The binder, an antibody Fv, covers a mixed surface on bacterial NAD(P)H-dependent oxidoreductase subunit E: a strand carrying tyrosines and glutamates, a neighboring helix, polar loops and the proline-rich C-terminal tail. Every structure and outcome here is a prediction, and none rests on a binding measurement.

Target: MSEQARKQSDPSETAVEFSADSKRRFDEILKRYDSKRSALLPVLHLAQNEFGSVHDRVVEYVAKIMDLSPAQVLEVVTFYHMYHRKPQGENHLQFCATISCWMNGSHQLYKSTCSRLGIKDGEVTPDGKFSVQRVECLGSCGSAPVVQVNETYYENLTPEKLNRLINSCKEGNPQRP

Starting design: VH: QVQLVQSGAEVKKPGSSVKVSCKASGGTFSGYDTSWVRQAPGQGLEWMGWIHRVIDYTNYAQKFQGRVIITADESSNTAYMELNSLKSEDTAVYYCAKHTIRYYYSGGRRRPKLDEIWGQGTMVTVSS VL: DIVLTQTPLSLPVSLGDQASISCRSSQSLLNSNGNTNLHWYLQKPGQSPKLLIYKVSYRYSGVPDRFSGSGSGTDFTLKISRVEAEDLGVYFCSQTTRSGPYTFGAGTKLELK

Co-folded model of the target and the binder:
């Protein structure tokens, strides 16, 4: 899993082009926006869903189809936390890094999780099960600490509950209804 | 095959409480979340909340905060939804559901695979 | 709360017709992780809902390829390329954005003319 994910993100291993279905969605996005620049975020969302990350070859591809420079695309990708430059593990853990969350213990949760999993930002565990990322805003800054596992928000987790959550992910994925 | 089997229909008076059970039987479903959804007669679906049974983490719809309690008993493979201070508007079929989502790479793409099962529903009638 | 507005509420068809059902959300369904958790269900009388499409466009296991989902942001569409008798019933869109509240559309009844 993690070896294939790393190889699939390597430019030498993976061709980057939208599928026919995603090309159709891309055309729909462009119709709904006044300019290609204004459509960049929806297009990056589409690209991330299709390719798993917005790595360098994806940045180049999006730049080409959007008639933008790779630097313009990359600036947006690196500014917004929701876009990932590297492949994600089966369970992608995002930790709130706002000052409020940090003061309420999110830094400690992040550090202990990295130590437990043996990885840091942008890395995937050898079994492909986990990746971690610190993010500036998870869209819910009122309750801390916040940890997001793929699509599921968990608020006010203790280190103990987070460890139990991680263990449950090893046995099965967290779920959303 | 795994099934979610819910407790039987109930008739309740206003102001009382109901507790509906949802048992996984016939195997093990890999997901840890149990969600509760209701549907009033002739109406649409309404999410009530969910529980992660391993970490005892609950998330309730604000409409039901203070009235709903969702619990799970791992030893019996059963989740429960208790709704207090019942009103006639609470007359509905109550469903439990479980789901699992996994991510895998195929053709250079990170793809989701979802598995989901629903209980048969429990009619709760609140009448004076 | 995110309101999902379905149109039409009733869709009479003949077997073999193409059908299209719209779901519009009151705000963007783009999650903070870049995903869109918009789903489609079919419910027949006396039955629990059955998942058809999840995350906008992924067909659930066993769902025929005549069903397809599309859309982004606030506007989403379910299409049935050739309606069969087993497709009749009430269709709901639903969203599971962030920690909730999760919501459903009011439903679209697909019925014979």

Numbering runs sequentially along each chain. Binder residues are labeled heavy or light, and the rest belong to the target. Initially, heavy CDR-H2 lies against Y154 and the K161–L165 helix, CDR-H3 reaches the Q88 loop and the tail, and the light chain gathers around E151.

## Variant 1

Light R98H/S99R, in CDR-L3, is predicted to bind better and is carried forward. Light H98 packs on Y153 as the arginine did, while light R99 gives up the serine's glancing contacts and finds no steady partner. Elsewhere, heavy Y105 picks up P11 and light N37 loses its packing on E151. These shifts do not clearly explain the gain.

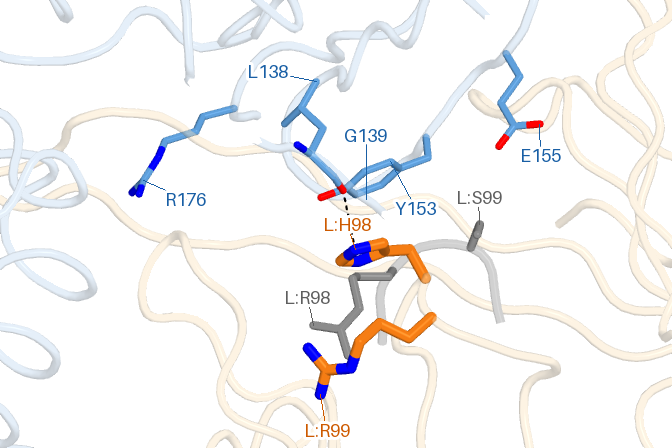
Light R98H/S99R near Y153 and E155, with old side chains gray, new ones orange and target residues blue. The close-ups each come from a single predicted structure, whose polar contacts are dashed; the discussion ignores those that don't recur across predictions.

## Variant 2

Heavy Y57L with light G34T/K55N comes out far behind in the prediction. In the best design so far, heavy Y57 (CDR-H2) packs on Y154 and E155 and hydrogen-bonds to the E155 backbone. Light K55 (CDR-L2) forms a salt bridge with E151, and light G34 (CDR-L1) grazes H45 and N49. The variant cannot be placed reliably on the target. Losing both a hydroxyl and a positive charge plausibly contributes.

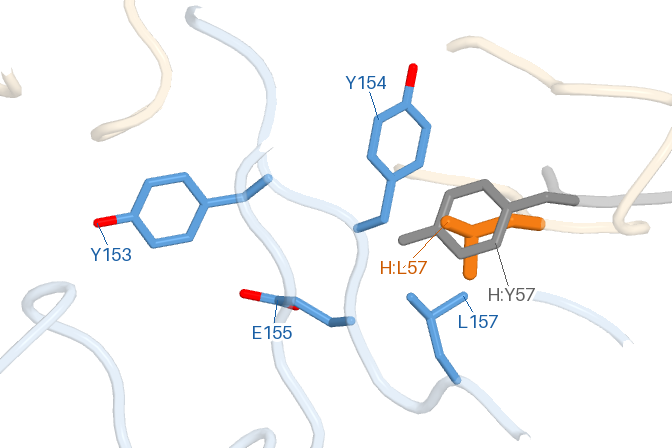
Heavy Y57L beside Y153, Y154, E155 and L157.

## Variant 3

Predicted affinity is lower for heavy Y32K/H52V with light Y58N. Heavy Y32 (CDR-H1) packs on S168 and heavy H52 (CDR-H2) on L165, whereas their replacements only brush the target. Light position 58 (CDR-L2) has no steady contact either way. Removing two rings from the helix face may be the cost.

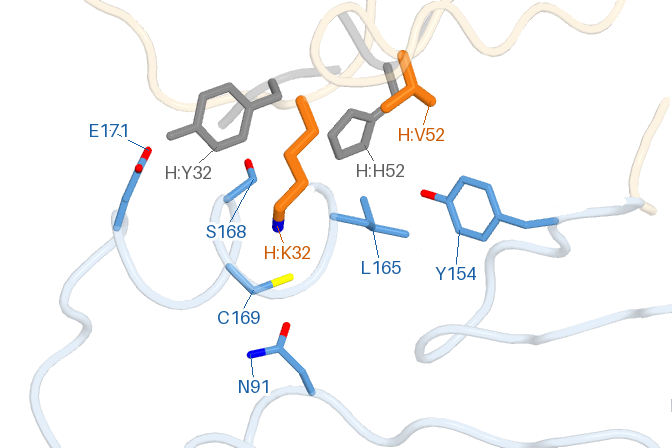
Heavy Y32K/H52V near Y154, L165 and S168.

## Variant 4

Heavy Y32E/R102H/Y103F is computed to be unfavorable. Heavy E32 barely reaches S168. In CDR-H3, heavy H102 keeps the packing on P174, and heavy F103 still rests on N150 but lacks the hydroxyl that bonded to E151. Heavy R110 also loses its hydrogen bond to N150, so a thinner polar network may be partly responsible.

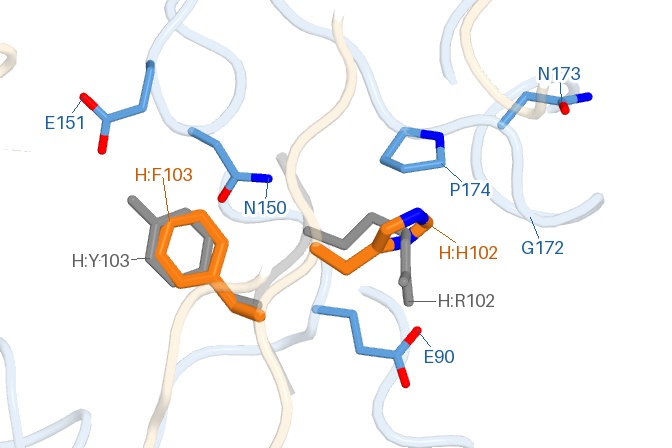
Heavy Y103F/R102H near N150, E151 and P174.

## Variant 5

Heavy S30K/I55L with light S57I is predicted to bind more weakly. Heavy I55 (CDR-H2) nestles among Y154, K161, R164 and L165, with a backbone hydrogen bond to K161. Leucine keeps only the Y154 and K161 packing, and neighboring heavy W50 and H52 lose contacts too, suggesting that the branching of isoleucine fits better. Heavy S30K (CDR-H1) also gives up packing on P174, while light position 57 (CDR-L2) stays marginal.

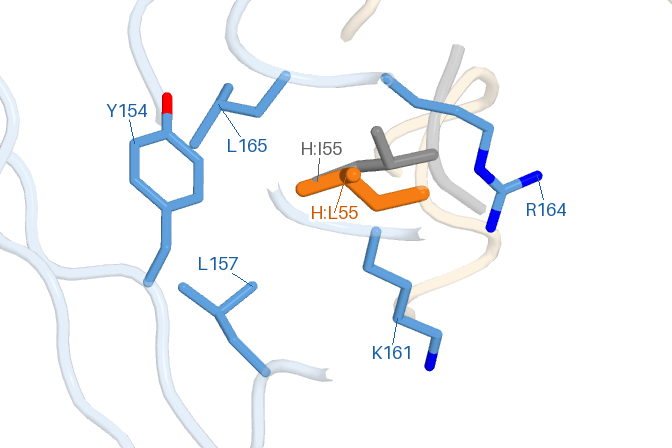
Heavy I55L among Y154, K161, R164 and L165.

## Variant 6

Heavy H52V/I101G/P112H comes out ahead in the prediction and becomes the best design so far. In CDR-H3, heavy I101 has no steady contact, but glycine makes a backbone-to-backbone hydrogen bond with Q175, perhaps because it lets the loop approach the tail. Heavy position 112 stays out of contact. Heavy V52 again gives up L165, and heavy Y32 leaves S168. Since heavy H52V also appears in variant 3, its own effect is unresolved.

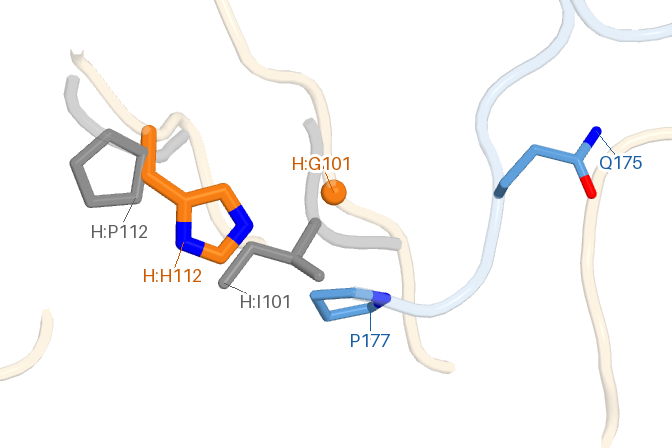
Heavy I101G/P112H near Q175 and P177.

## Variant 7

The prediction puts heavy V54L/Y104F/L114F behind. In CDR-H2, heavy L54 trades the valine's packing on S168 for a backbone hydrogen bond to R164. In CDR-H3, heavy F104 skims E90 as the tyrosine did, and heavy F114 packs more fully on P177. The light chain gains contacts too, so the interface offers no clear explanation for the decline.

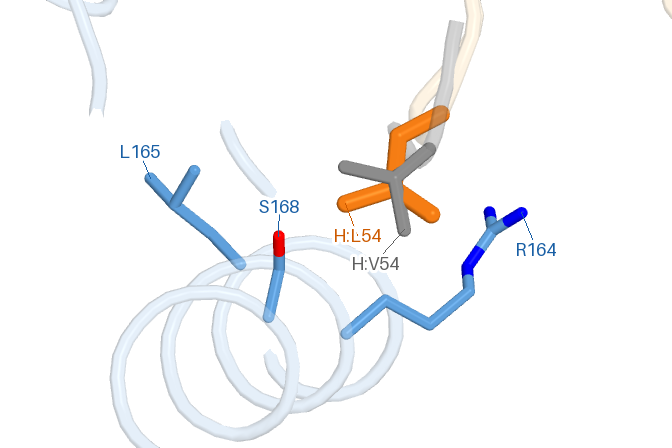
Heavy V54L beside R164, L165 and S168.

## Variant 8

Heavy Y32L with light N37Y/H98N leaves predicted affinity about the same and is not kept. Heavy L32 packs on N173 and P174, where tyrosine now only grazes P174. Light Y37 (CDR-L1) turns a faint contact with E151 into packing, and light position 98 has no steady partner either way. The added packing brings no evident net benefit.

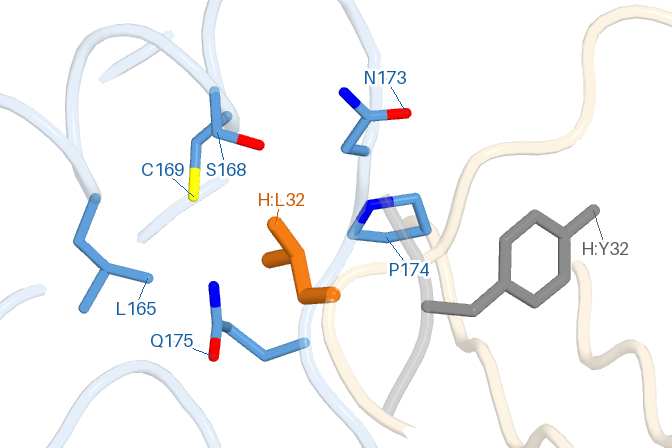
Heavy Y32L near S168, N173 and P174.

## Variant 9

Heavy G101L with light S32T/Y58F is predicted to bind worse. Heavy L101 loses the backbone bond to Q175, consistent with a bulky side chain hindering that approach, as isoleucine may have done. Light F58 slips from R25, on which the tyrosine now packs. Light T32 (CDR-L1) only brushes M82 and Q148, adding little to the serine's touch on M82.

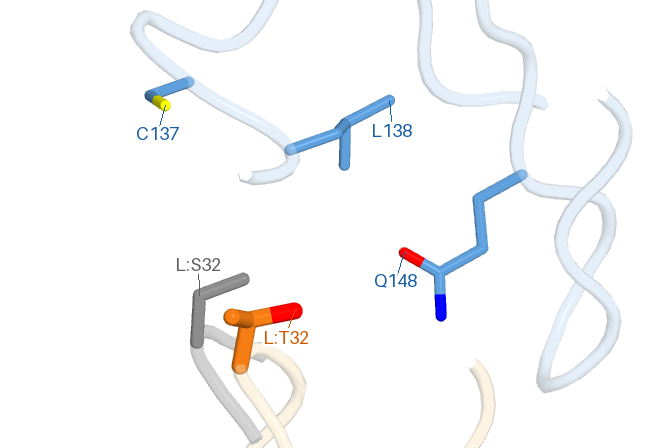
Light S32T near C137, L138 and Q148.

## Variant 10

Predicted affinity is higher with heavy T100N/S106V and light S32N, and all three are carried forward. Light N32 hydrogen-bonds to Q148, its amide apparently reaching a partner that serine and threonine do not. In CDR-H3, neither new residue has a steady contact, and the packing of heavy T100 on P174 disappears. That loop's contacts shift: heavy Y105 gains E90, heavy R109 moves from F51 to S19, and heavy R110 bonds to the N49 backbone, while heavy Y103 loses E90 and E151. No single substitution can take the credit.

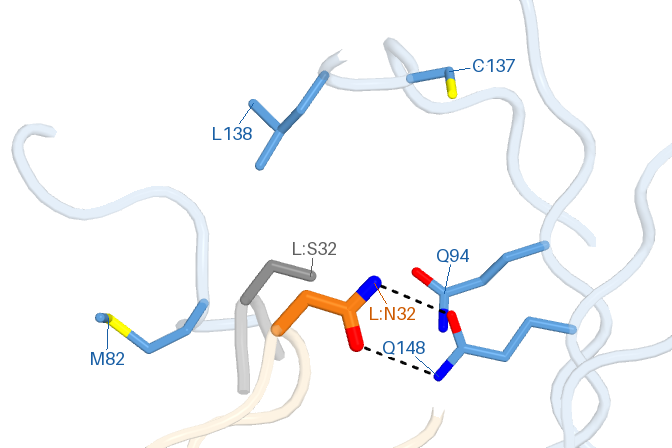
Light S32N near M82, Q94 and Q148.

## Variant 11

Light L30V/S57Y is computed to be unfavorable. Light L30 (CDR-L1) packs on H45 and M82, which the shorter valine seems unable to reach. Light S57 now hydrogen-bonds to R25 through both backbone and side chain, whereas tyrosine scarcely meets it. The contacts just gained by heavy Y105, R109 and R110 also vanish.

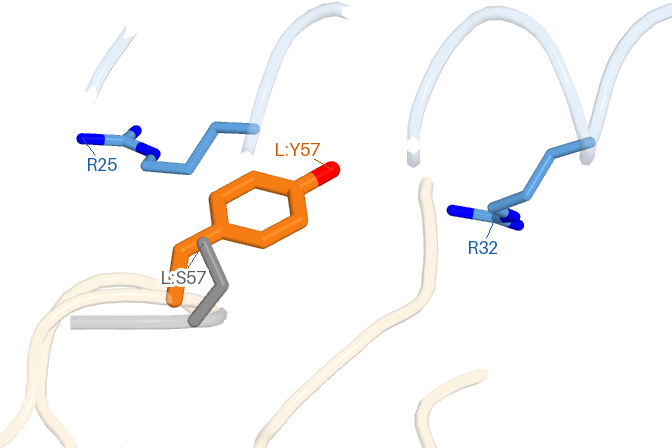
Light S57Y near R25 and R32.

## Variant 12

Light N33K/G34P/K55H is predicted to bind far more weakly. Light N33 (CDR-L1) is a hub, hydrogen-bonding to Q48, H84, Q94, E151 and the N150 backbone. Lysine replaces all this with packing on Y153. Light P34 packs on E151 but may constrain a loop that glycine leaves flexible, and light N31 loses its E151 bond. Light K55 only grazes N49 here and histidine has no steady contact, so CDR-L1 is the likelier source of the loss.

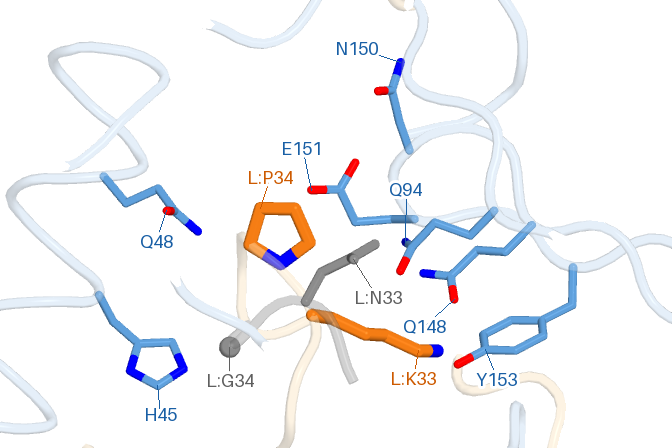
Light N33K/G34P near Q48, Q94, E151 and Y153.

## Variant 13

Heavy Y103N/G108K/L114P, all in CDR-H3, comes out behind in the prediction. Heavy N103 leaves N150 for E90, heavy K108 reaches T14 where glycine skimmed E50 and F51, and heavy P114 loses the leucine's packing on P177. Heavy D33 gains a salt bridge with R176, but heavy Y105 loses E90 and heavy R110 its N49 bond. The new contacts apparently fail to compensate.

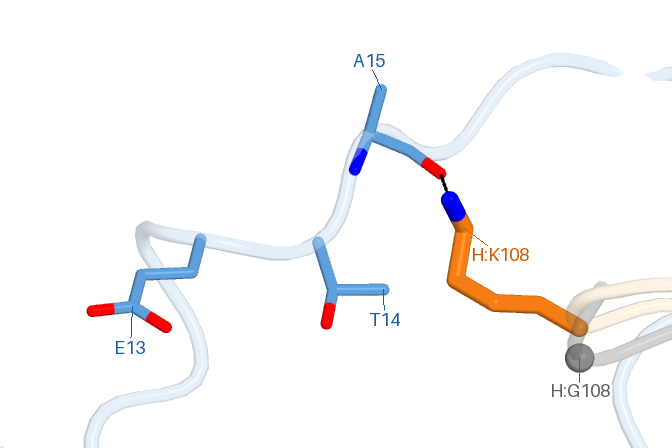
Heavy G108K beside E13, T14 and A15.

## Variant 14

Predicted binding is essentially unchanged by heavy G107Q with light T97N/P101I, and the variant is not kept. Heavy position 107 (CDR-H3) stays at the fringe near T14, and neither CDR-L3 position holds a steady contact before or after. Elsewhere, light K55 regains its salt bridge with E151 while light N33 loses its bond there, changes that may offset each other.

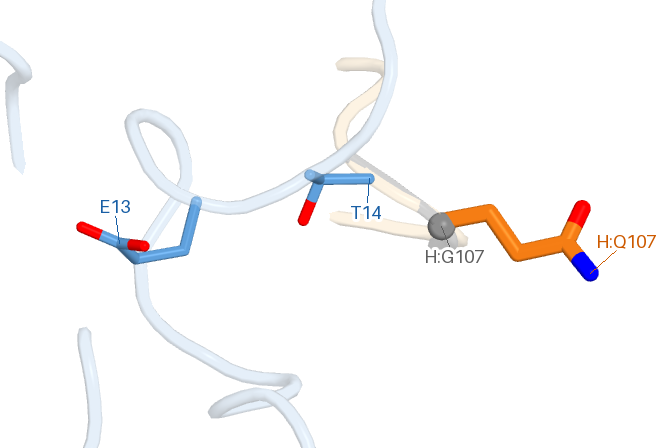
Heavy G107Q near E13 and T14.

## The resulting design

The best design overall is variant 10, carrying heavy H52V/T100N/I101G/S106V/P112H and light S32N/R98H/S99R. It is predicted to bind far better than the start, with moderate confidence in the modelled interface.

Final design: VH: QVQLVQSGAEVKKPGSSVKVSCKASGGTFSGYDTSWVRQAPGQGLEWMGWIVRVIDYTNYAQKFQGRVIITADESSNTAYMELNSLKSEDTAVYYCAKHNGRYYYVGGRRRHKLDEIWGQGTMVTVSS VL: DIVLTQTPLSLPVSLGDQASISCRSSQSLLNNNGNTNLHWYLQKPGQSPKLLIYKVSYRYSGVPDRFSGSGSGTDFTLKISRVEAEDLGVYFCSQTTHRGPYTFGAGTKLELK

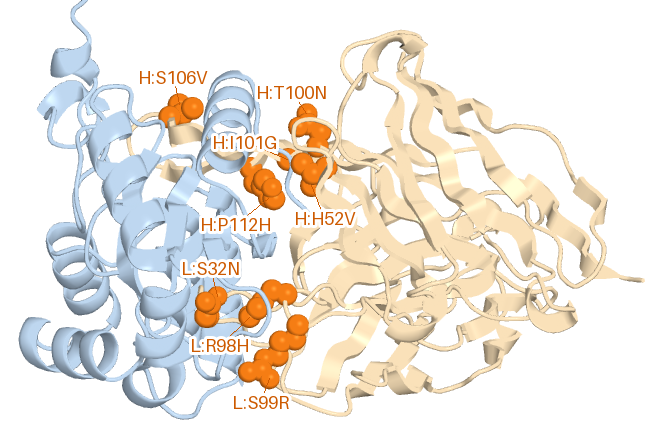
The whole final complex, with the target pale blue, the binder pale orange and side chains that differ from the start as orange spheres.

## What this target wants

The predictions favor compact amides around E151, Q148, Q94 and H84, supplied by light N31, N32, N33, N35 and N37. Beside them, light L30 provides hydrophobic reach to H45 and M82, while light S57 and Y58 engage R25 with a small hydroxyl and an aromatic ring.

On the heavy chain, they favor branched I55 between Y154 and the helix, V54 against S168, and Y57 for both packing and a bond to the E155 backbone. CDR-H3 contributes tyrosines at heavy 103 and 105 against N150 and the Q88–E90 loop, arginines at heavy 109 and 110 for E50 and nearby backbone, and heavy L114 against P177. Glycine looks preferable at heavy 101, although its Q175 bond is not among the final design's steady contacts.

Because substitutions come in groups, the cautions are inferences. The predictions argue against shortening light L30, enlarging light S57 or removing the ring and hydroxyl of heavy Y57. Both of the largest predicted losses alter light G34 and K55, one alongside light N33, so the models most favor leaving that polar region intact.